# Tuning a nanobody against a MoaD/ThiS family protein

The target is a MoaD/ThiS family protein from a Coxiellaceae bacterium, a member of a family of small sulfur carriers.

Target sequence: MGLIMEITFRFNLPLNQILKKDSYSLTLQPGSTLQNAIDKFINTLPDHLQTLFCQNDALIPSFLVYMVNQEKIHYPSEHQLKEHDLITVLSPMAGG

Its binding site combines hydrophobic residues from helices, strands and loops with polar and charged neighbors. The binder is a nanobody, numbered sequentially along its chain rather than by an antibody scheme.

Starting nanobody: EVQLVESGGGLVQAGGSLRLSCVASGIGANLNVMAWYRQPPGNERDWVATITTRKIYYADSVKGRFTVSRDNAKNTLYLQMNSLEPEDTATYYCWDHTRFIWGQGTLVTVSS

Co-folded model of the target and the binder:
């Protein structure tokens, strides 16, 4: 049996309305980063929703905020995940 | 803060047309990646179309009947709806994909 770890995304308003789910769990190889989890989740989405996480060109980055457990992560490619980590995806402040 | 305001909804006969508008206003308002969603009475909010800088995506149920466009000088997103059917009855919402905000909605009722 190979080693795997399970992590869970949590989506709050308004993002959960767009994704039509409050959470999503997936498995990763140990040593995977937050960016690896984000990329794997993006690949499950239809094309029109993938743009929530990256612009259709690299000049306009996503404004989403990621927290792992209760820690805000500034550099997802440098943050290694642990078994059962909870990734909370926060939208930028909504105007109304 | 940026606000989105939809307009142009109303009552229309099946087979008819309507054009919806969504105006973005407020300090720093601009259009980037935008979308239209709709919420039929008693149902969840459904995706209609998304316009990015490179491409426009449509839900299968509206392809060939609906067209998204925008006027960046006016900060206005449009939805041209042709060949309307009763199942198109819904509150239509503008969505700013960059700021993650909804508009207030405009009601479209299509009667037979």

Every structure and outcome here comes from computation, with no affinity measured.

At the start, the nanobody's CDR3 loop lies against target Pro14, Leu15, Ile18, Thr51, Leu52, Phe63, Leu64 and Ser91. CDR2 reaches target Asp47, His48 and Asn56, while the framework meets target Gln17, Ile18, Lys20 and His48.

## T98S + F100Y + I101V

What do these conservative CDR3 replacements achieve? Predicted binding is essentially unchanged, and none is kept. Binder Tyr100 retains phenylalanine's packing, adds target Phe63 and Pro92, and hydrogen-bonds to target Ser62 and the Leu52 backbone. Binder Ser98, however, loses most of threonine's contact with target Phe63, and position 101 has no steady contact either way. Gains and losses may cancel.

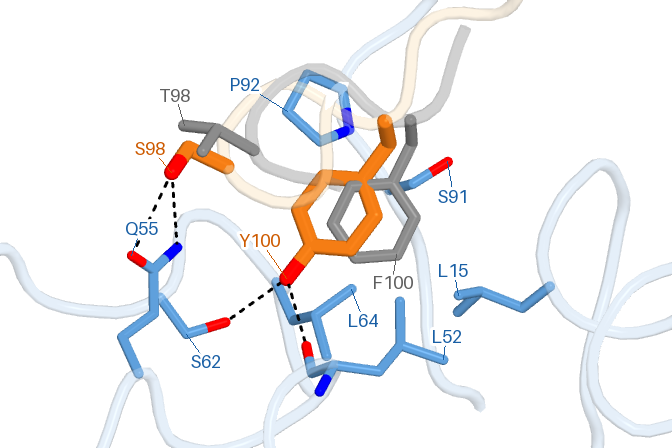
F100Y and T98S near target Leu15, Leu52, Ser62 and Leu64, with old side chains gray, new ones orange and target residues blue. Here and below, any dashes link polar atoms that lie close in one sampled model; the text goes by what most predictions agree on, which may be fewer bonds.

## H97N

How does asparagine compare with histidine in CDR3? H97N is predicted to boost binding and is carried forward. Binder His97 hydrogen-bonds to target Thr51 and packs against it and Leu52. Asn97 gives up the Thr51 packing, keeps the rest and adds a hydrogen bond to the Thr51 backbone. Its compact amide probably suits the polar groups on this helix better than a ring does.

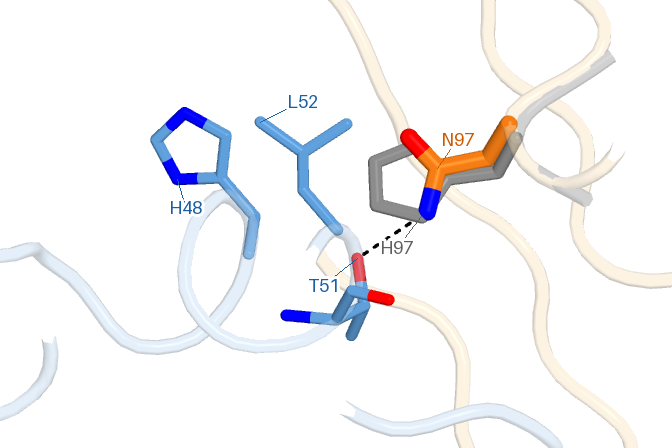
H97N beside target His48, Thr51 and Leu52.

## T98M

Does a longer side chain matter at CDR3 position 98? The predicted effect is neutral, so threonine stays. Methionine preserves the packing on target Phe63 and extends to Ile60, but the extra hydrophobic contact brings no clear gain.

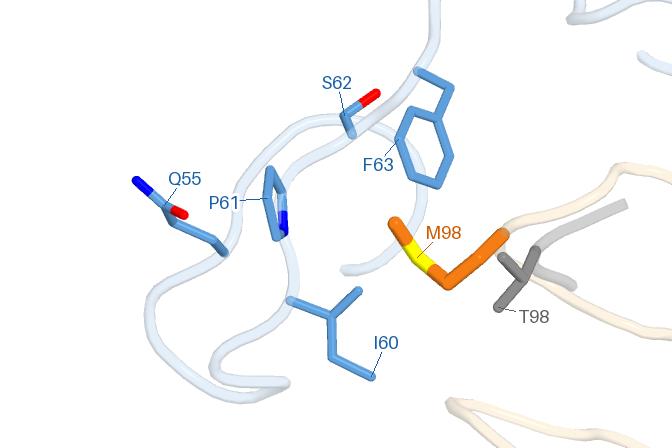
T98M near target Ile60 and Phe63.

## T53S

What happens when CDR2's Thr53 loses its methyl group? Predicted binding holds steady, and the replacement is set aside. In the best design so far, this threonine hydrogen-bonds to target Asp57. Serine does the same, suggesting that the methyl contributes little.

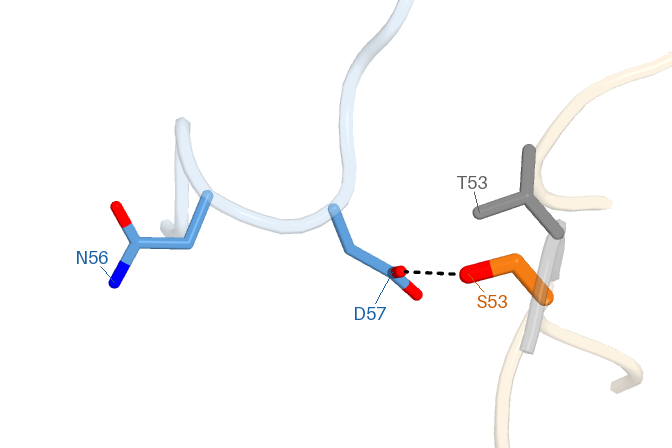
T53S beside target Asn56 and Asp57.

## T52F + F100Y + I101V

How does a phenylalanine in CDR2 fare alongside these CDR3 replacements? The variant is a much poorer predicted binder and is dropped. Binder Phe52 packs on target Thr51, which threonine only grazes, while binder Tyr57 loses target Asp47 and His48. Binder Tyr100 forms its earlier hydrogen bonds but leaves target Leu15, and Val101 meets target Met93 as isoleucine does.

The CDR3 pair was tolerated in another combination, so the bulky Phe52 is the likeliest suspect, though it is not isolated here.

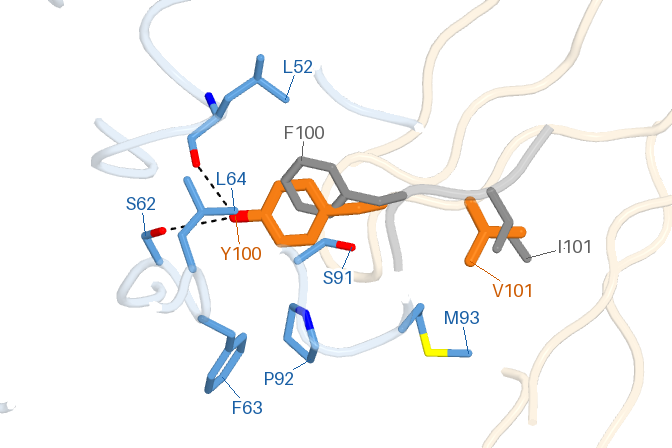
F100Y and I101V near target Leu52, Ser62, Leu64 and Met93.

## T52S + W95Y + T98E

What comes of making these CDR2 and CDR3 positions more polar? The predicted effect is negative, and the set is discarded. Binder Ser52 gains a hydrogen bond to target Asp57, and Glu98 leaves target Phe63 for Gln55 and the Asn56 backbone. Binder Tyr95 keeps tryptophan's contact with target Ile18 but loses Pro14, and framework Trp102 loses its hydrogen bond to target Gln17. The new polar contacts may not repay the lost packing.

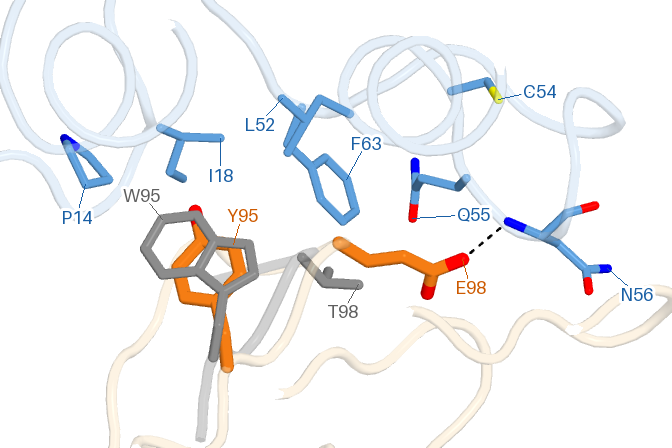
T98E and W95Y near target Pro14, Ile18, Gln55, Asn56 and Phe63.

## F100W

What does a larger ring do at CDR3 position 100? F100W is predicted to stabilize the complex and joins the best design so far. Tryptophan keeps phenylalanine's contacts with target Leu15, Leu52, Leu64, Ser91 and Pro92 and also reaches Val89. Nearby, binder Trp95 gains target Leu52, while Thr98 loses target Phe63. The broad indole probably fills this largely hydrophobic pocket more completely.

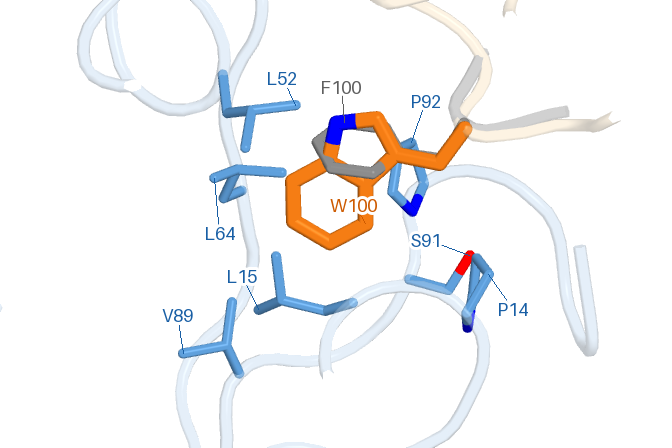
F100W among target Leu15, Leu52, Leu64, Val89 and Pro92.

## W100V

Can a small hydrophobic residue do the same job? W100V is predicted to diminish binding sharply, so tryptophan remains. Valine touches target Pro14, Leu15, Ser91 and Pro92 but loses Leu52, Leu64 and Val89. A new salt bridge from binder Glu44 to target Lys20 and renewed Thr98 packing on target Phe63 do not compensate. The pocket appears to need size as well as hydrophobicity.

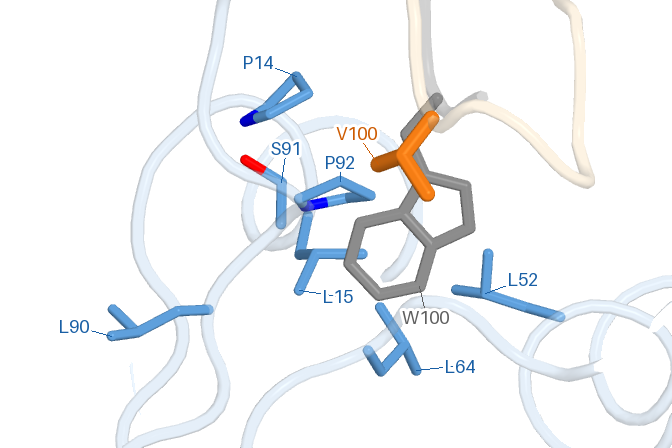
W100V near target Pro14, Leu15, Leu52 and Leu64.

## N97H

What if histidine returns to position 97, now with Trp100 present? The predicted effect is strongly negative, and Asn97 stays. Histidine again packs on target Thr51 and Leu52 and hydrogen-bonds to Thr51, but the bond to that residue's backbone disappears. Asparagine is thus favored in both backgrounds, plausibly because of this bond.

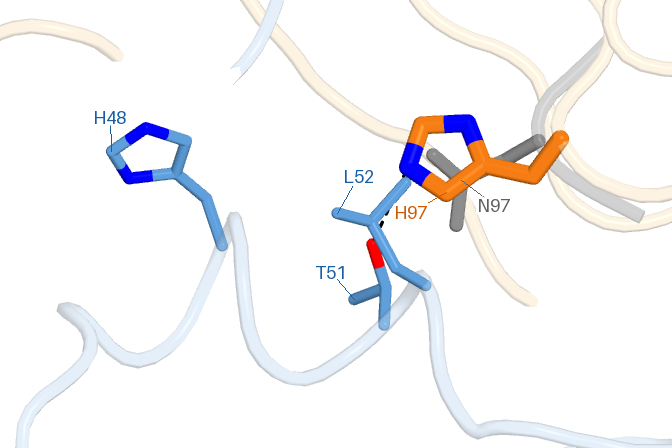
N97H beside target His48, Thr51 and Leu52.

## T52R + R54T + Y57H

What follows from moving CDR2's arginine and exchanging its tyrosine? The result is a poorer predicted binder and is not retained. Binder Arg52 packs on target Thr51 and Asp57 and takes over the Asp57 salt bridge from position 54, where threonine now hydrogen-bonds to the same aspartate. Binder His57 loses tyrosine's packing on target Asp47 and His48. That loss or the bulk at position 52 could be responsible.

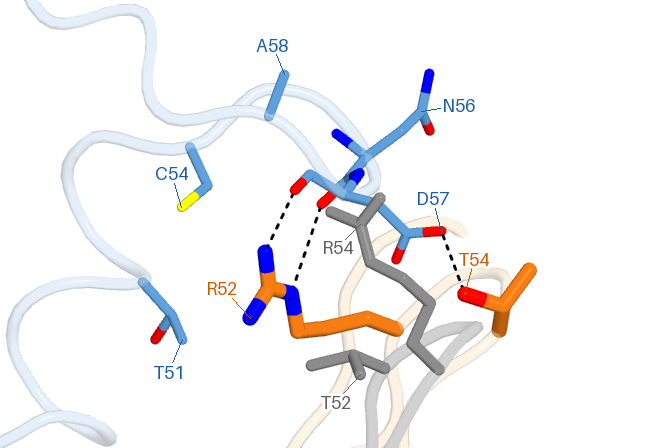
T52R and R54T near target Thr51, Asn56 and Asp57.

## T53Q

How does a longer polar residue behave at CDR2 position 53? Predicted binding barely moves, and threonine stays for now. Glutamine only brushes target Asp57, giving up threonine's hydrogen bond and packing, so those contacts seem dispensable.

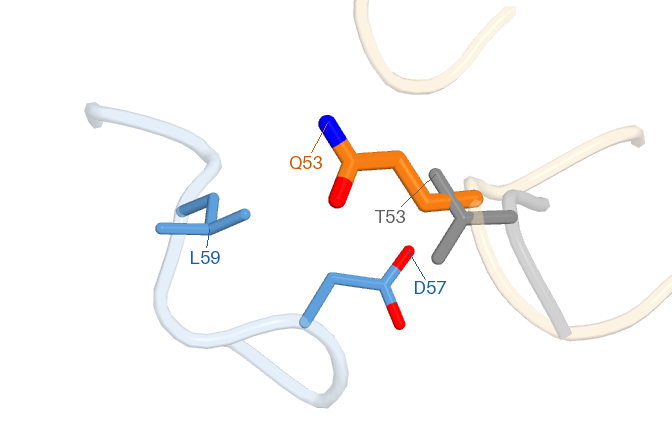
T53Q near target Asp57 and Leu59.

## V33K + R99W + W100R

What does a CDR1 lysine do together with swapping CDR3's arginine and tryptophan? The combination is predicted to destabilize the complex severely and is dropped. Binder Arg100 keeps only target Leu64 and Ser91, while Trp99 packs on target Ala94, outside the pocket. Binder Lys33 trades valine's contact with target Asp57 for a hydrogen bond to the Thr51 backbone.

Binder Asn97 loses its bonds to target Thr51, turning to the Leu52 backbone, and Thr53 lets go of target Asp57. A charge in the hydrophobic pocket is probably costly, but the disruption is too wide to assign to one replacement.

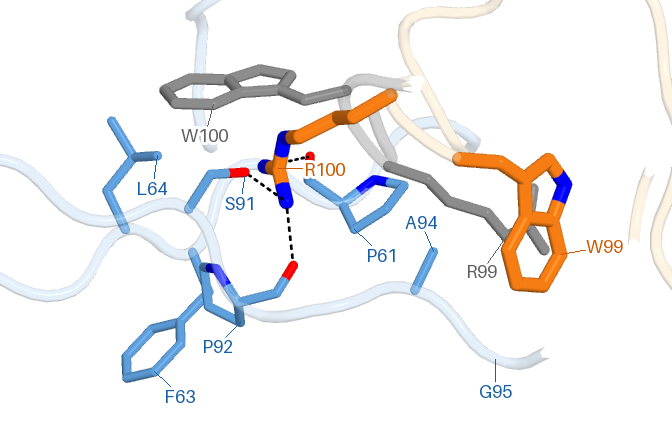
W100R and R99W near target Leu64, Ser91, Pro92 and Ala94.

## V33T

Does a hydroxyl matter at CDR1 position 33? The predicted effect is negligible, so valine remains. Threonine gives up the packing on target Asp57 and only skims Thr51. Binder Arg54 gains a backbone hydrogen bond to target Asp57, and Trp100 shifts from target Val89 to Leu90, with no net benefit.

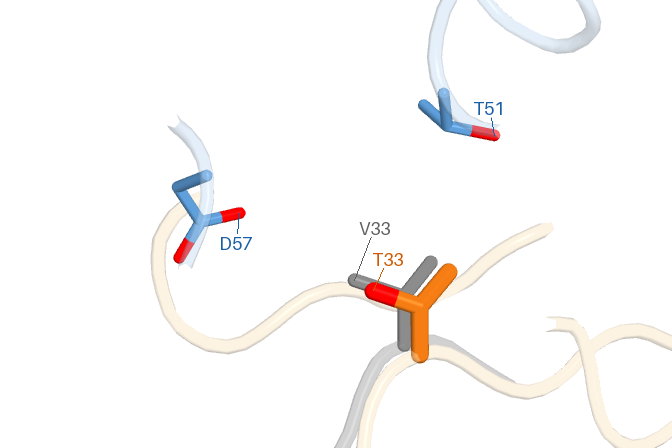
V33T near target Thr51 and Asp57.

## T52I

How does isoleucine fare at CDR2 position 52? T52I is predicted to diminish binding and is left behind. Threonine lightly touches target Thr51 and Asp57, whereas isoleucine packs on Thr51 alone. More packing is no advantage here, perhaps because a larger, nonpolar group fits poorly beside the aspartate. That would be consistent with the earlier Phe52 variant.

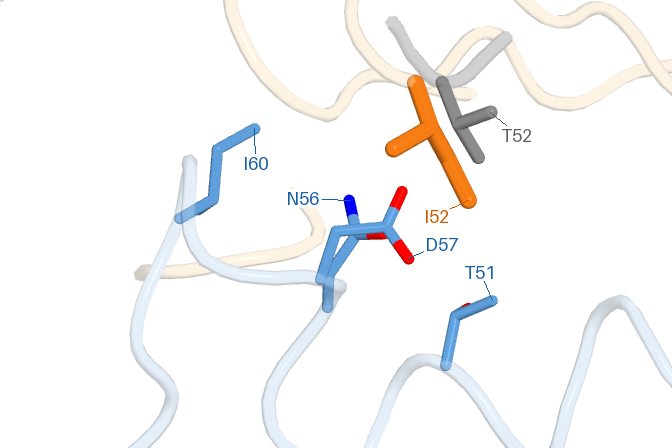
T52I near target Thr51, Asn56 and Asp57.

## T52S

And what about serine there? Predicted binding is about the same, so threonine is retained. Serine loses the light touch on target Thr51 but still grazes Asp57. A small hydroxyl residue seems sufficient, which suggests that W95Y, T98E or both caused the earlier setback involving T52S.

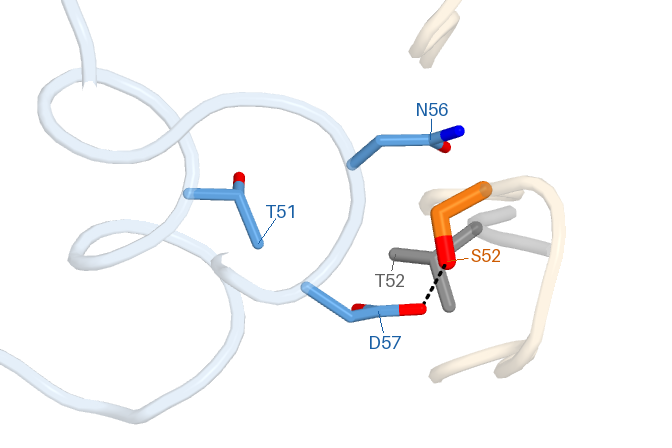
T52S near target Thr51, Asn56 and Asp57.

## V33T + T53Q + T98M

What happens when these previously tried replacements are combined? The predicted effect is positive, and all are carried forward. Binder Met98 packs on target Phe63 and uses its backbone to hydrogen-bond to Ser91, where threonine only grazes Pro92. Binder Thr33 and Gln53 loosen their hold on target Asp57, while Arg54 gains a backbone hydrogen bond to it.

Binder Tyr57 adds target Thr51, and Trp100 adds target Leu90 but loses Leu52 and Pro92. Binder Trp95 also leaves target Leu52. Each replacement was neutral alone, T98M before Trp100 arrived, so none can take sole credit.

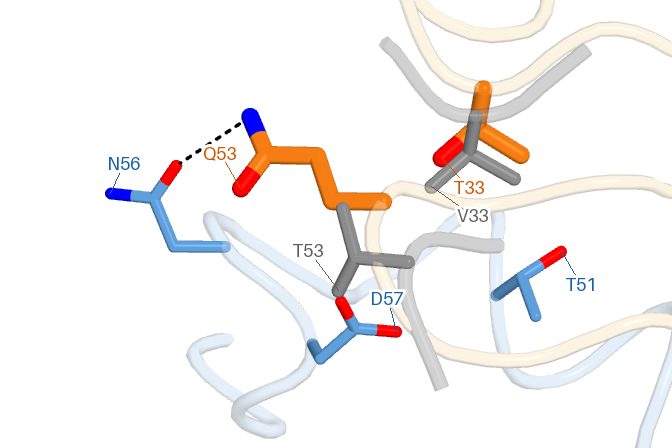
T53Q and V33T near target Thr51, Asn56 and Asp57.

## N97P

What does proline do at CDR3 position 97? It makes a far poorer predicted binder, so asparagine stays. Proline cannot donate hydrogen bonds, loses those to target Thr51 and hardly meets Leu52. Neighboring contacts shift too: binder Tyr57 leaves target Thr51, Trp95 trades target Pro14 for Leu52, and Trp100 trades target Val89 for Pro14. Lost bonding and a constrained loop probably both contribute.

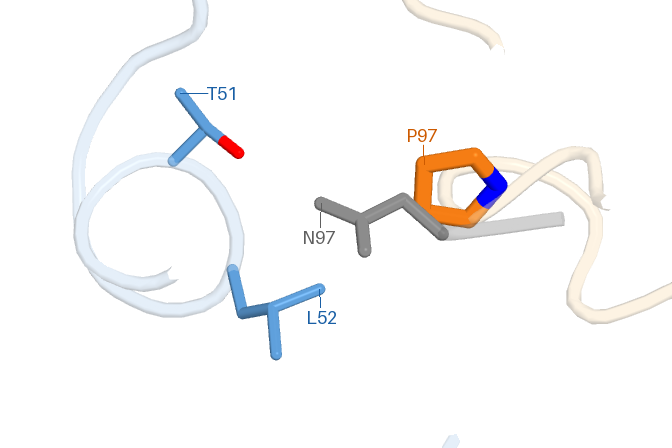
N97P beside target Thr51 and Leu52.

## K55R

Does the type of positive charge matter at CDR2 position 55? Predicted binding is much the same, and lysine is kept. It only brushes target Asp57, and arginine finds no steady partner. Binder Tyr57 loses target Thr51 without evident cost.

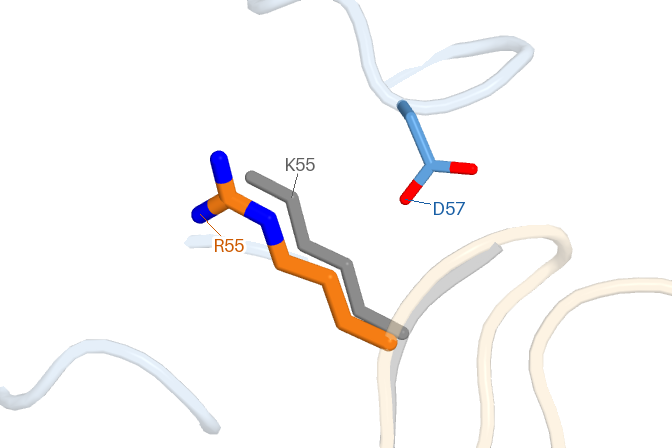
K55R near target Asp57.

## Y57W

How does a larger aromatic behave at CDR2 position 57? The predicted effect is neutral, and tyrosine remains. Both rings pack on target Asp47, His48 and Thr51, so the extra surface apparently finds nothing new to engage.

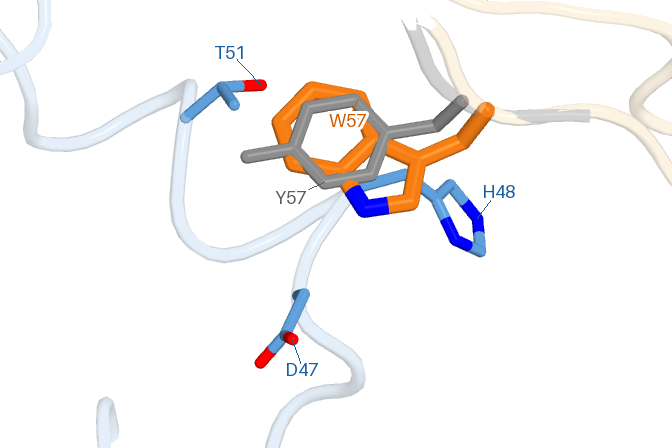
Y57W against target Asp47, His48 and Thr51.

## The final design

The best design overall carries V33T + T53Q + H97N + T98M + F100W. It is a much better predicted binder than the starting nanobody, with a confidently modelled interface.

Final nanobody: EVQLVESGGGLVQAGGSLRLSCVASGIGANLNTMAWYRQPPGNERDWVATITQRKIYYADSVKGRFTVSRDNAKNTLYLQMNSLEPEDTATYYCWDNMRWIWGQGTLVTVSS

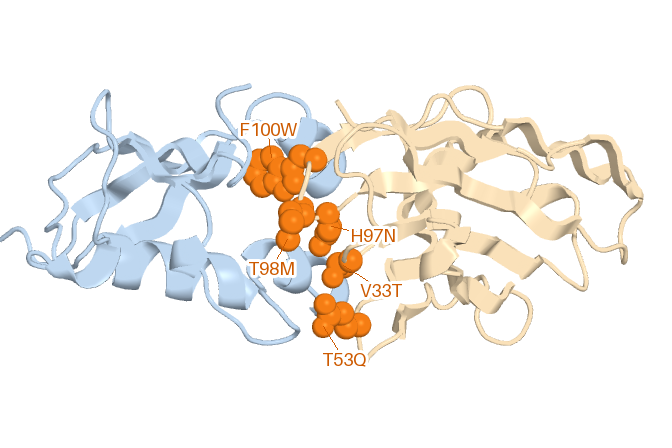
The final complex, with the target pale blue, the binder pale orange and side chains that differ from the start as orange spheres.

## What this target wants from a binder

The predictions favor a large aromatic at binder position 100, with tryptophan best among those tried, against target Leu15, Leu64, Val89 and Leu90. At position 97 they favor asparagine, hydrogen-bonded to target Thr51 and its backbone. Binder Met98 on target Phe63 helps in combination with Thr33 and Gln53.

In CDR2, the predictions favor a small hydroxyl residue at position 52 and accept tyrosine or tryptophan at 57, against target Asp47 and His48. Binder Arg54 supplies a salt bridge to target Asp57, and Trp95 covers target Pro14 and Ile18, though neither was varied alone. The unaltered framework adds aromatic packing through Tyr37, Trp47 and Trp102, and its Arg45 backbone and Asp46 hold target Lys20.

The predictions disfavor valine at binder position 100, histidine or proline at 97, and isoleucine at 52. Arginine at 100 and phenylalanine or arginine at 52 also look unwise, though that evidence comes only from combined replacements.